Annotated steps in a computed binder design against a bacterial tRNA deacylase

The target is Cys-tRNA(Pro)/Cys-tRNA(Cys) deacylase from Bacteroidota, and the sequence shown may be one domain of it.

Target sequence: MKKTNAIRLLEQKKIPFDLITYTYNSDNLNVEQIAKDNHLELHQIYKTLVVQGDKTGLLVALVPGNQSLSLKKLAAISGNKKVSMVAVKDLQRHTGYIRGGCSPFGMKKQYATYVSKEAKDLEIMYVNAGVRGLLVGGKPSELCAAIDVEWSELI

Starting binder sequence: MRRRRGEEMATVRARMPRGRYIAFLLKPPDMDPREWRRRIERLRRLARRAERDPSRFEELARYVERVARAYEEWRRR

The predicted pose of the binder on its target:
């Protein structure tokens, strides 16, 4: 297995993390199905969402797998009038990752990154490791120390 | 929805220098149970070797990917 940019960043910063390989259905990358098939709790798996802000440009939001991002709340905290989801076809160009394999770590550019504050209550948080079928898990404060994050109300 | 009990899963674990490696693997339904057991046992031996020699984690991970791909190949048929 080739190390992803996400894994390289975490190793470079000496951040402790678990590496999880999981079975997925390439026709259905739904986080709920991935959690169910792999006996993971859905609220521990955080989705990495890339959004366009009208004043700031691209932003990254991490939200629990069992919740939806509030675009209104993200716009307010990021200083935008409105934000919208980046089209799937544009994701790789901006981040270096494809849908279902998008990590908050090791993107092509640094983007302002917001994490739903519920993550602080977890012993272990999971996010994609930069390729479909791979997660990294770790203590939220340690894992998110790899990048500058703002803990916010996002849901 | 079909019960997940009918899909056999194995877990393979190895300690890493800064964490754990965990693989969740589903058996293809049409695979011979003896072949499945042999593959999982081989993964567990590779996991123990990787714990003693971290340079062998790539070998472990490559074999895990091969085993995981068998399920995806079954699903595509």
């Amino acid at each position: 297995m080739k190390k992803t940019n996400a894994i390289r960043l975490l190793e470079q910063k000496k951040i402790p993390f678990d590496l999880i390989t999981y079975t997925y259905n390439s026709d259905n990358l739904n986080v709920e199905q991935i959690a169910k098939d792999n006996h993971l709790e859905l609220h521990q798996i955080y989705k990495t969402l890339v959004v366009q802000g009208d004043k700031t440009g691209l932003l990254v939001a991490l939200v629990p797998g069992n919740q939806s991002l509030s675009l209104k709340k993200l716009a307010a905290i990021s200083g935008n009038k409105k934000v919208s989801m980046v089209a799937v076809k544009d994701l790789q160009r901006h981040t270096g990752y494809i849908r279902g394999g998008c990590s908050p770590f090791g993107m092509k550019k640094q983007y302002a990154t917001y994490v739903s504050k519920e993550a602080k209550d977890l012993e272990i948080m999971y996010v994609n490791a930069g390729v479909r079928g791979l997660l990294v898990g770790g203590k939220p404060s340690e894992l998110c120390a790899a990048i500058d994050v703002e803990w916010s109300e996002l849901i | 929805m079909r019960r997940r009990r009918g899909e056999e899963m194995a877990t393979v674990r190895a300690r890493m220098p800064r964490g754990r490696y965990i693989a969740f693997l589903l058996k293809p339904p049409d695979m011979d149970p003896r072949e499945w057991r042999r593959r999982i046992e081989r993964l567990r031996r590779l996991a123990r070797r990787a714990e003693r020699d971290p340079s062998r984690f790539e070998e472990l991970a490559r074999y895990v990917e091969r085993v995981a791909r068998a399920y995806e190949e079954w699903r595509r048929r």

The structures and binding effects described here are computed, not measured, so experiments could turn out differently.

The starting design is the first incumbent, the design each mutant is compared with. The first substitution is L26T, on the binder's second strand. Leu26 rests against the target's Thr23, a contact between a greasy side chain and a partly polar one. Against the incumbent, L26T is predicted to leave the binder essentially unchanged. The new Thr26 makes only slight contact with target Thr23, while binder Met16 now reaches target Leu19. Perhaps the Leu26 contact contributes little, since a smaller, more polar residue is tolerated. The starting design remains the incumbent.

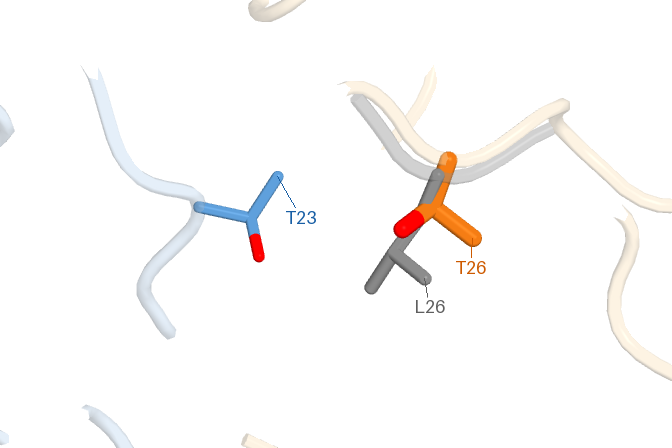
Close-up of L26T, with the old side chain in gray, the new one in orange and target residue Thr23 in blue. Dashes in these pictures mark polar contacts in a single prediction; the text follows the consensus of the predictions, so the two can differ.

Next comes Y21I, also on the binder's second strand. Tyr21 lays its aromatic side chain against the target's Leu19. The predicted effect of Y21I is strongly unfavorable for binding. The model no longer settles on a reliable binding arrangement, so there are no new contacts to interpret. Isoleucine is hydrophobic too, but it is smaller and has no aromatic ring; a likely reason is that it cannot replace the surface tyrosine offers. The incumbent stays.

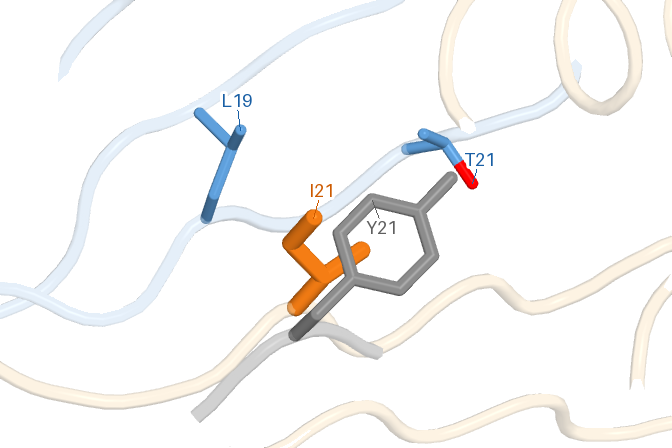
Close-up of Y21I, with target residues Leu19 and Thr21.

The next mutant is R18V, in the loop leading into the binder's second strand. Arg18 lies against the target's Lys14, although both are positively charged, and its backbone hydrogen-bonds with the backbone of target Phe17. The complex between the target and the R18V variant is predicted to bind far less tightly than the incumbent. Again no dependable arrangement emerges. The old contacts do not explain so large a loss: removing a positive charge from beside a lysine might even have been expected to help. The incumbent is kept.

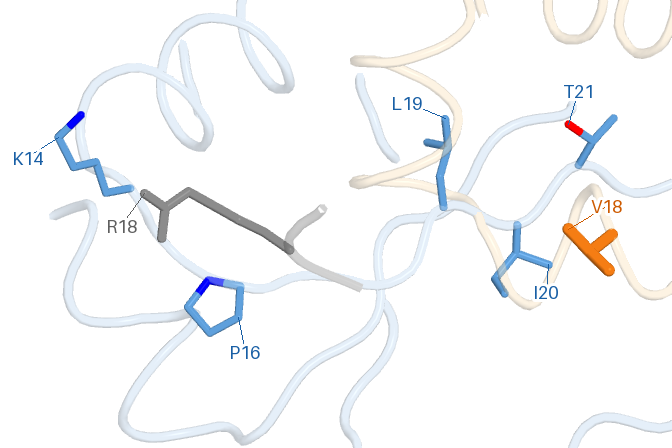
Close-up of R18V laid onto the earlier design's pose, with target residues Lys14, Pro16, Leu19, Ile20 and Thr21.

G19S places a small polar side chain at the start of the binder's second strand. Gly19 has no side chain and only grazes the target's Phe17 and Asp18. According to the prediction, the G19S mutant binds the target far worse than the incumbent. The binding arrangement is lost, leaving no new contacts to read. Serine is among the smallest side chains, so one inference is that this spot has little room for anything beyond glycine. The incumbent is unchanged.

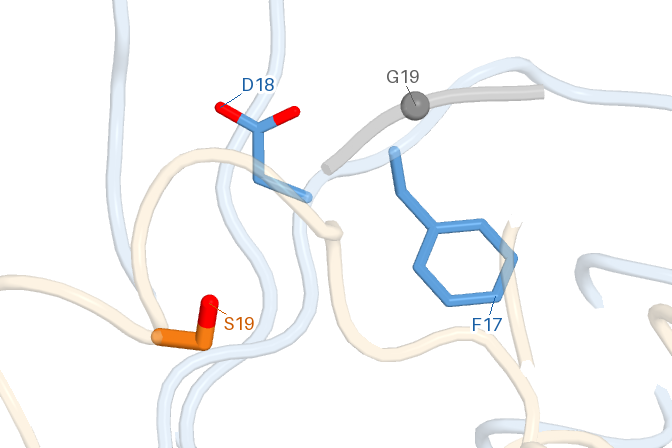
Close-up of G19S laid onto the earlier design's pose, with target residues Phe17 and Asp18.

G19N tests the same position with a larger polar side chain. The residue being replaced is still Gly19, lightly touching target Phe17 and Asp18. Scoring G19N suggests much poorer binding to the target. As with serine, the model finds no arrangement it can support. Asparagine could in principle form hydrogen bonds, but that potential does not rescue it, which is consistent with size being the difficulty at this position. The incumbent carries on.

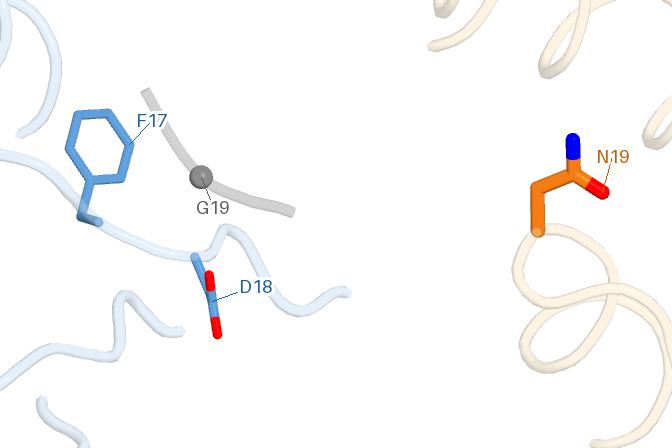
Close-up of G19N laid onto the earlier design's pose, with target residues Phe17 and Asp18.

A23H sits further along the binder's second strand. Ala23 makes only a light contact with the target's Thr21. Against the incumbent, A23H is predicted to leave a much poorer binder. No trustworthy placement on the target remains. Histidine is far bulkier than alanine and more polar; the likely problem is that the strand cannot accommodate that bulk here, though the contacts alone cannot prove it. The incumbent holds.

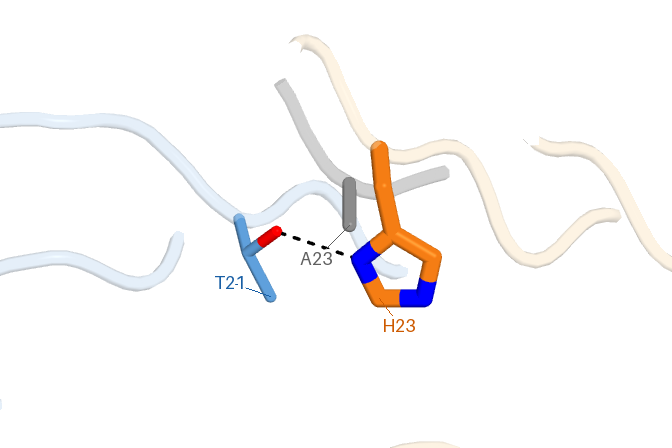
Close-up of A23H, with target residue Thr21.

I22V is a conservative substitution on the same strand. Ile22 rests on the target's Ile20, and its backbone hydrogen-bonds with the backbones of target Leu19 and Thr21. The predicted effect of I22V is neutral for binding. Val22 keeps both backbone links but loses the side-chain contact with Ile20. Elsewhere, binder Arg3 now touches target Asp37 and binder Met9 touches target Asn38. Valine is only slightly smaller and equally hydrophobic, which probably explains why so little changes. The incumbent is not replaced.

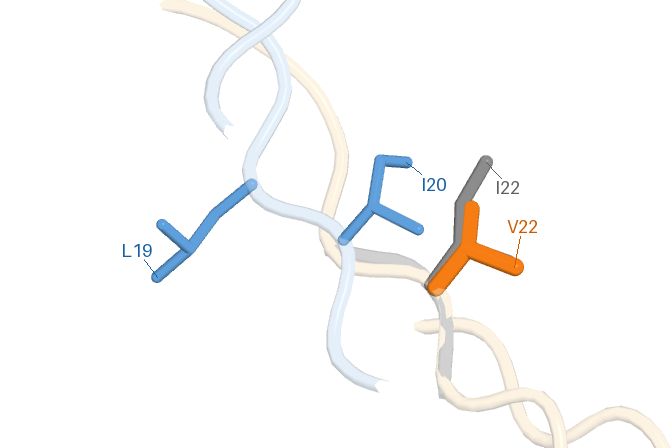
Close-up of I22V, with target residues Leu19 and Ile20.

F24Y changes a strand residue with several partners. Phe24 rests against the target's Ile20, Asn38 and Leu40, and its backbone hydrogen-bonds to target Thr21 and Thr23. The complex between the target and the F24Y variant is predicted to bind about as tightly as the incumbent. Tyr24 keeps Ile20, Asn38 and the Thr21 backbone link, but loses Leu40 and the Thr23 link. Tyrosine preserves the aromatic ring while adding a polar group, and that group gains no listed partner. The incumbent remains.

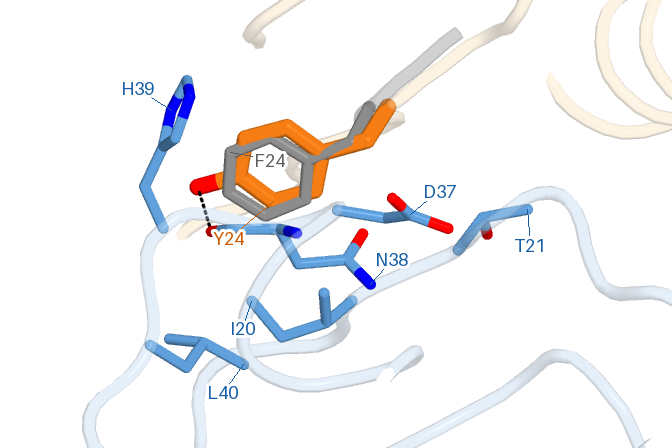
Close-up of F24Y, with target residues Ile20, Thr21, Asp37, Asn38, His39 and Leu40.

F24I puts a branched aliphatic side chain at that position. The starting point is again Phe24, touching target Ile20, Asn38 and Leu40. According to the prediction, the F24I mutant binds the target better than the incumbent. Ile24 keeps Asn38, Leu40 and the backbone link to Thr21, while the contact with Ile20 and the backbone link to Thr23 disappear. Binder Arg75 also loses its hydrogen bond to target Asn25. The contact list is shorter, so it does not explain the gain; a smaller, wholly nonpolar side chain may simply suit this partly greasy site. F24I is carried forward as the new incumbent.

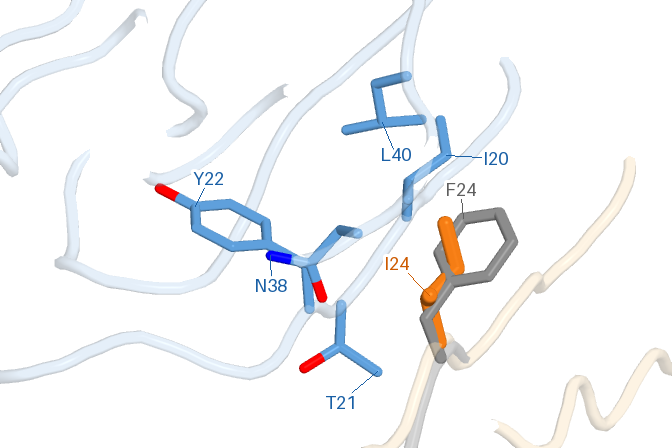
Close-up of F24I, with target residues Ile20, Thr21, Tyr22, Asn38 and Leu40.

A61Y moves to the binder's second helix. Ala61 touches the target's Met1 with its small side chain. Scoring A61Y suggests better binding to the target. Tyr61 still contacts Met1, and no other contact change is listed. The likely reason is size: a large aromatic side chain can cover more of a flexible, hydrophobic methionine than alanine can. A61Y joins F24I in the incumbent.

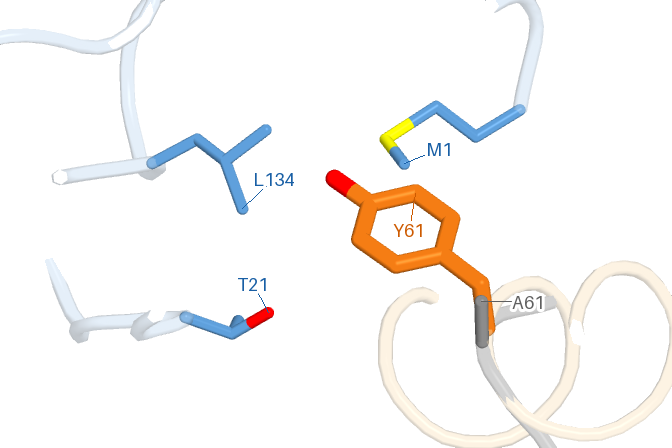
Close-up of A61Y, with target residues Met1, Thr21 and Leu134.

E72V replaces a charged residue on the second helix. The side chain of Glu72 hydrogen-bonds to target Ser26, at both its side chain and its backbone. Against the incumbent, E72V is predicted to leave the binder about the same. Val72 cannot form those side-chain hydrogen bonds and only brushes target Tyr24. Binder Glu58 also loses its contact and hydrogen bond with target Met1. Apparently these polar links add little overall, perhaps because they merely replace hydrogen bonds with water. The incumbent does not change.

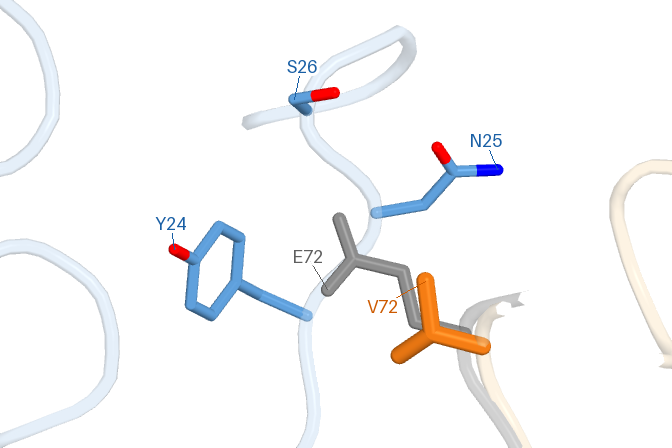
Close-up of E72V, with target residues Tyr24, Asn25 and Ser26.

R75N shortens a side chain near the end of the second helix. Arg75 lies against target Asn25 and forms a salt bridge with target Asp37. The predicted effect of R75N is neutral for binding. Asn75 barely reaches Asn25 and, being uncharged, cannot keep the salt bridge. Binder Glu7 now lies near Asp37, where two negative charges should repel. That this costs so little suggests the salt bridge is not decisive. The incumbent stands.

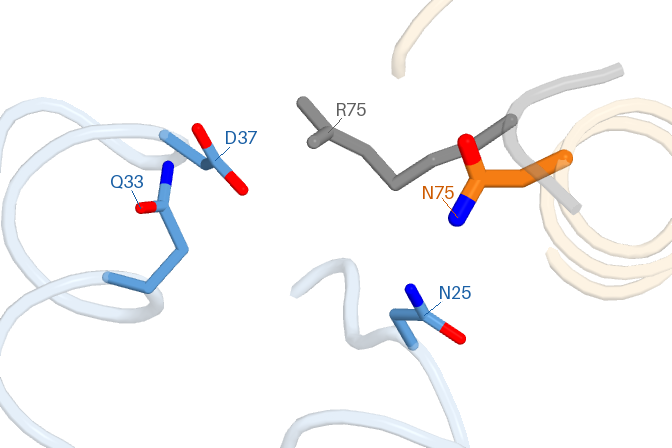
Close-up of R75N, with target residues Asn25, Gln33 and Asp37.

F57V alters a second-helix residue with no lasting target contact. Any effect of replacing Phe57 would therefore probably be indirect. The complex between the target and the F57V variant is predicted to bind about as tightly as the incumbent. Val57 makes no lasting contact either. Binder Arg75 gains a hydrogen bond to target Asn25 and a salt bridge with target Asp27, while binder Met16 loses Phe17 and binder Glu58 loses Met1. These gains and losses may offset one another. The incumbent is retained.

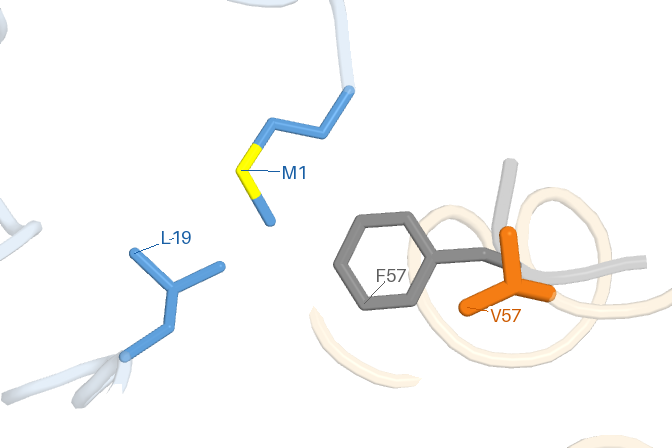
Close-up of F57V, with target residues Met1 and Leu19.

Y71L trades an aromatic residue for an aliphatic one on the second helix. Tyr71 rests against the target's Thr23. According to the prediction, the Y71L mutant binds the target no differently from the incumbent. Leu71 only grazes Thr23, and binder Glu58 loses its hydrogen bond to the backbone of target Met1. An aromatic ring seems not to be essential against this small threonine. The incumbent is still the reference.

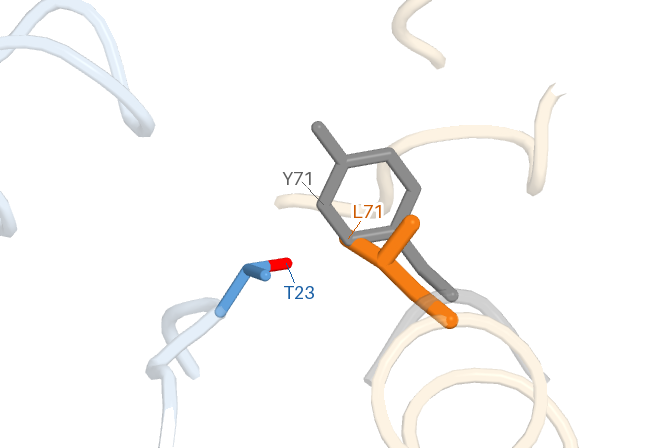
Close-up of Y71L, with target residue Thr23.

Y61H revisits position 61 of the binder, now a tyrosine. Tyr61 covers part of target Met1. Scoring Y61H suggests unchanged binding to the target. His61 keeps the Met1 contact. Three hydrogen bonds vanish elsewhere: binder Tyr21 to target Thr21, Glu58 to the Met1 backbone, and Glu72 to Ser26; the backbone of binder Ile24 gains one to Thr21. Histidine is smaller but still aromatic, which may be enough here. Tyr61 stays in the incumbent.

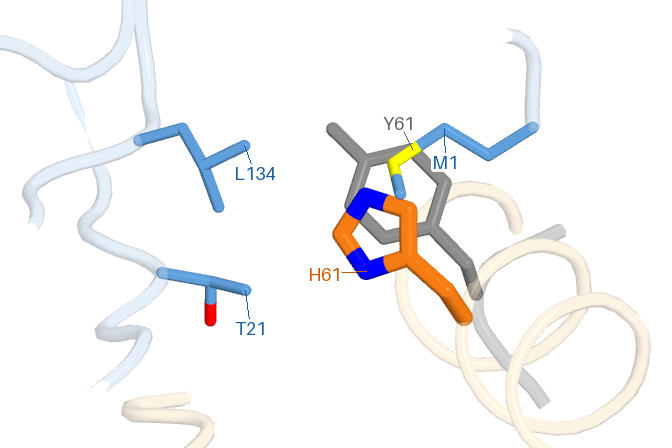
Close-up of Y61H, with target residues Met1, Thr21 and Leu134.

M16R introduces a positive charge on the binder's first strand. Met16 rests against target Phe17 and Leu19. Against the incumbent, M16R is predicted to leave a better binder. Arg16 keeps Phe17, gives up Leu19, and gains a salt bridge with target Glu11 plus a side-chain hydrogen bond to the Phe17 backbone. The opposite charge of Glu11 is the likely reason for the gain. M16R is carried forward with F24I and A61Y.

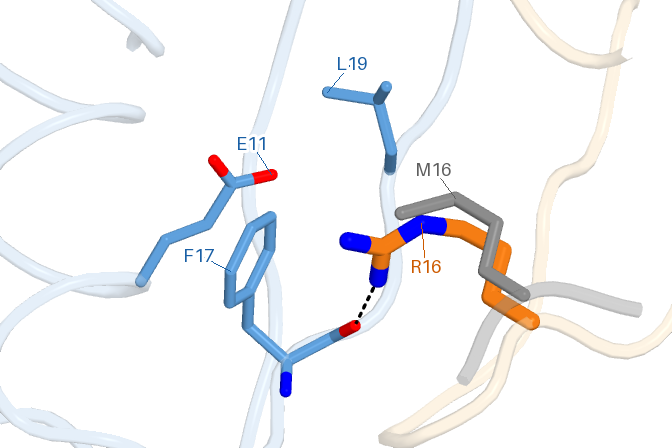
Close-up of M16R, with target residues Glu11, Phe17 and Leu19.

R18G returns to the loop before the second strand. Arg18 still lies against the like-charged target Lys14, with its backbone bonded to that of target Phe17. The predicted effect of R18G is neutral for binding. Gly18 keeps the Phe17 backbone link without the Lys14 contact, and the backbones of binder Ile24 and target Thr23 become linked. So the arginine side chain seems dispensable, and its absence cannot be what undoes R18V; valine's own bulk or shape may be. The incumbent keeps Arg18.

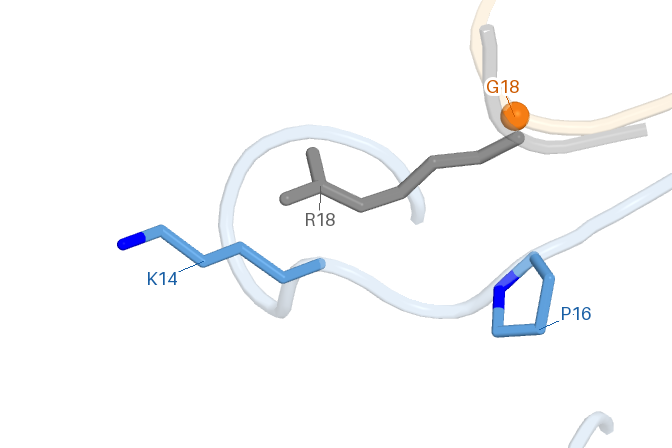
Close-up of R18G, with target residues Lys14 and Pro16.

The overall best design is therefore the start plus F24I+A61Y+M16R, predicted to bind far better than the starting design.

Final binder sequence: MRRRRGEEMATVRARRPRGRYIAILLKPPDMDPREWRRRIERLRRLARRAERDPSRFEELYRYVERVARAYEEWRRR

In its confidently modelled complex, binder Arg20, Ile22 and Ile24 link backbones with the target strand from Asp18 to Thr21. Arg16 pairs with Glu11, and Tyr61 covers Met1 and also touches Leu19.

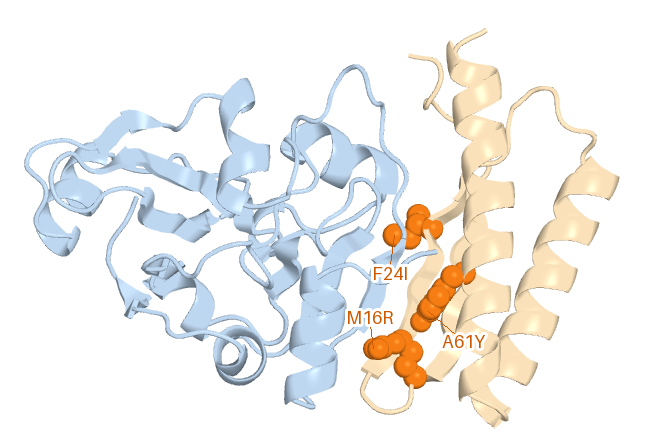
The whole final complex, with the target in pale blue, the binder in pale orange and the side chains that differ from the start as orange spheres.

What the predictions favor for this target is a binder strand laid along Asp18 to Thr21, with side chains chosen to protect that pairing. Keep glycine at 19, where both serine and asparagine fail, and a small residue at 23, where histidine fails. Keep tyrosine at 21 against Leu19; isoleucine is a poor substitute. At 24, near Asn38 and Leu40, isoleucine is favored over phenylalanine, while tyrosine brings no gain. At 61, a sizeable aromatic residue suits Met1 better than alanine, and tyrosine and histidine rank alike. At 16, a positive charge is well placed to meet Glu11. Position 18 accepts arginine or glycine but not valine, for reasons the contacts leave open. Positions 22, 26, 57, 71, 72 and 75 each tolerate the single substitution tried, so their contacts look less critical, though changing several together is untested. Above all, avoid adding bulk at 19 or 23, and do not judge a design by its number of contacts alone.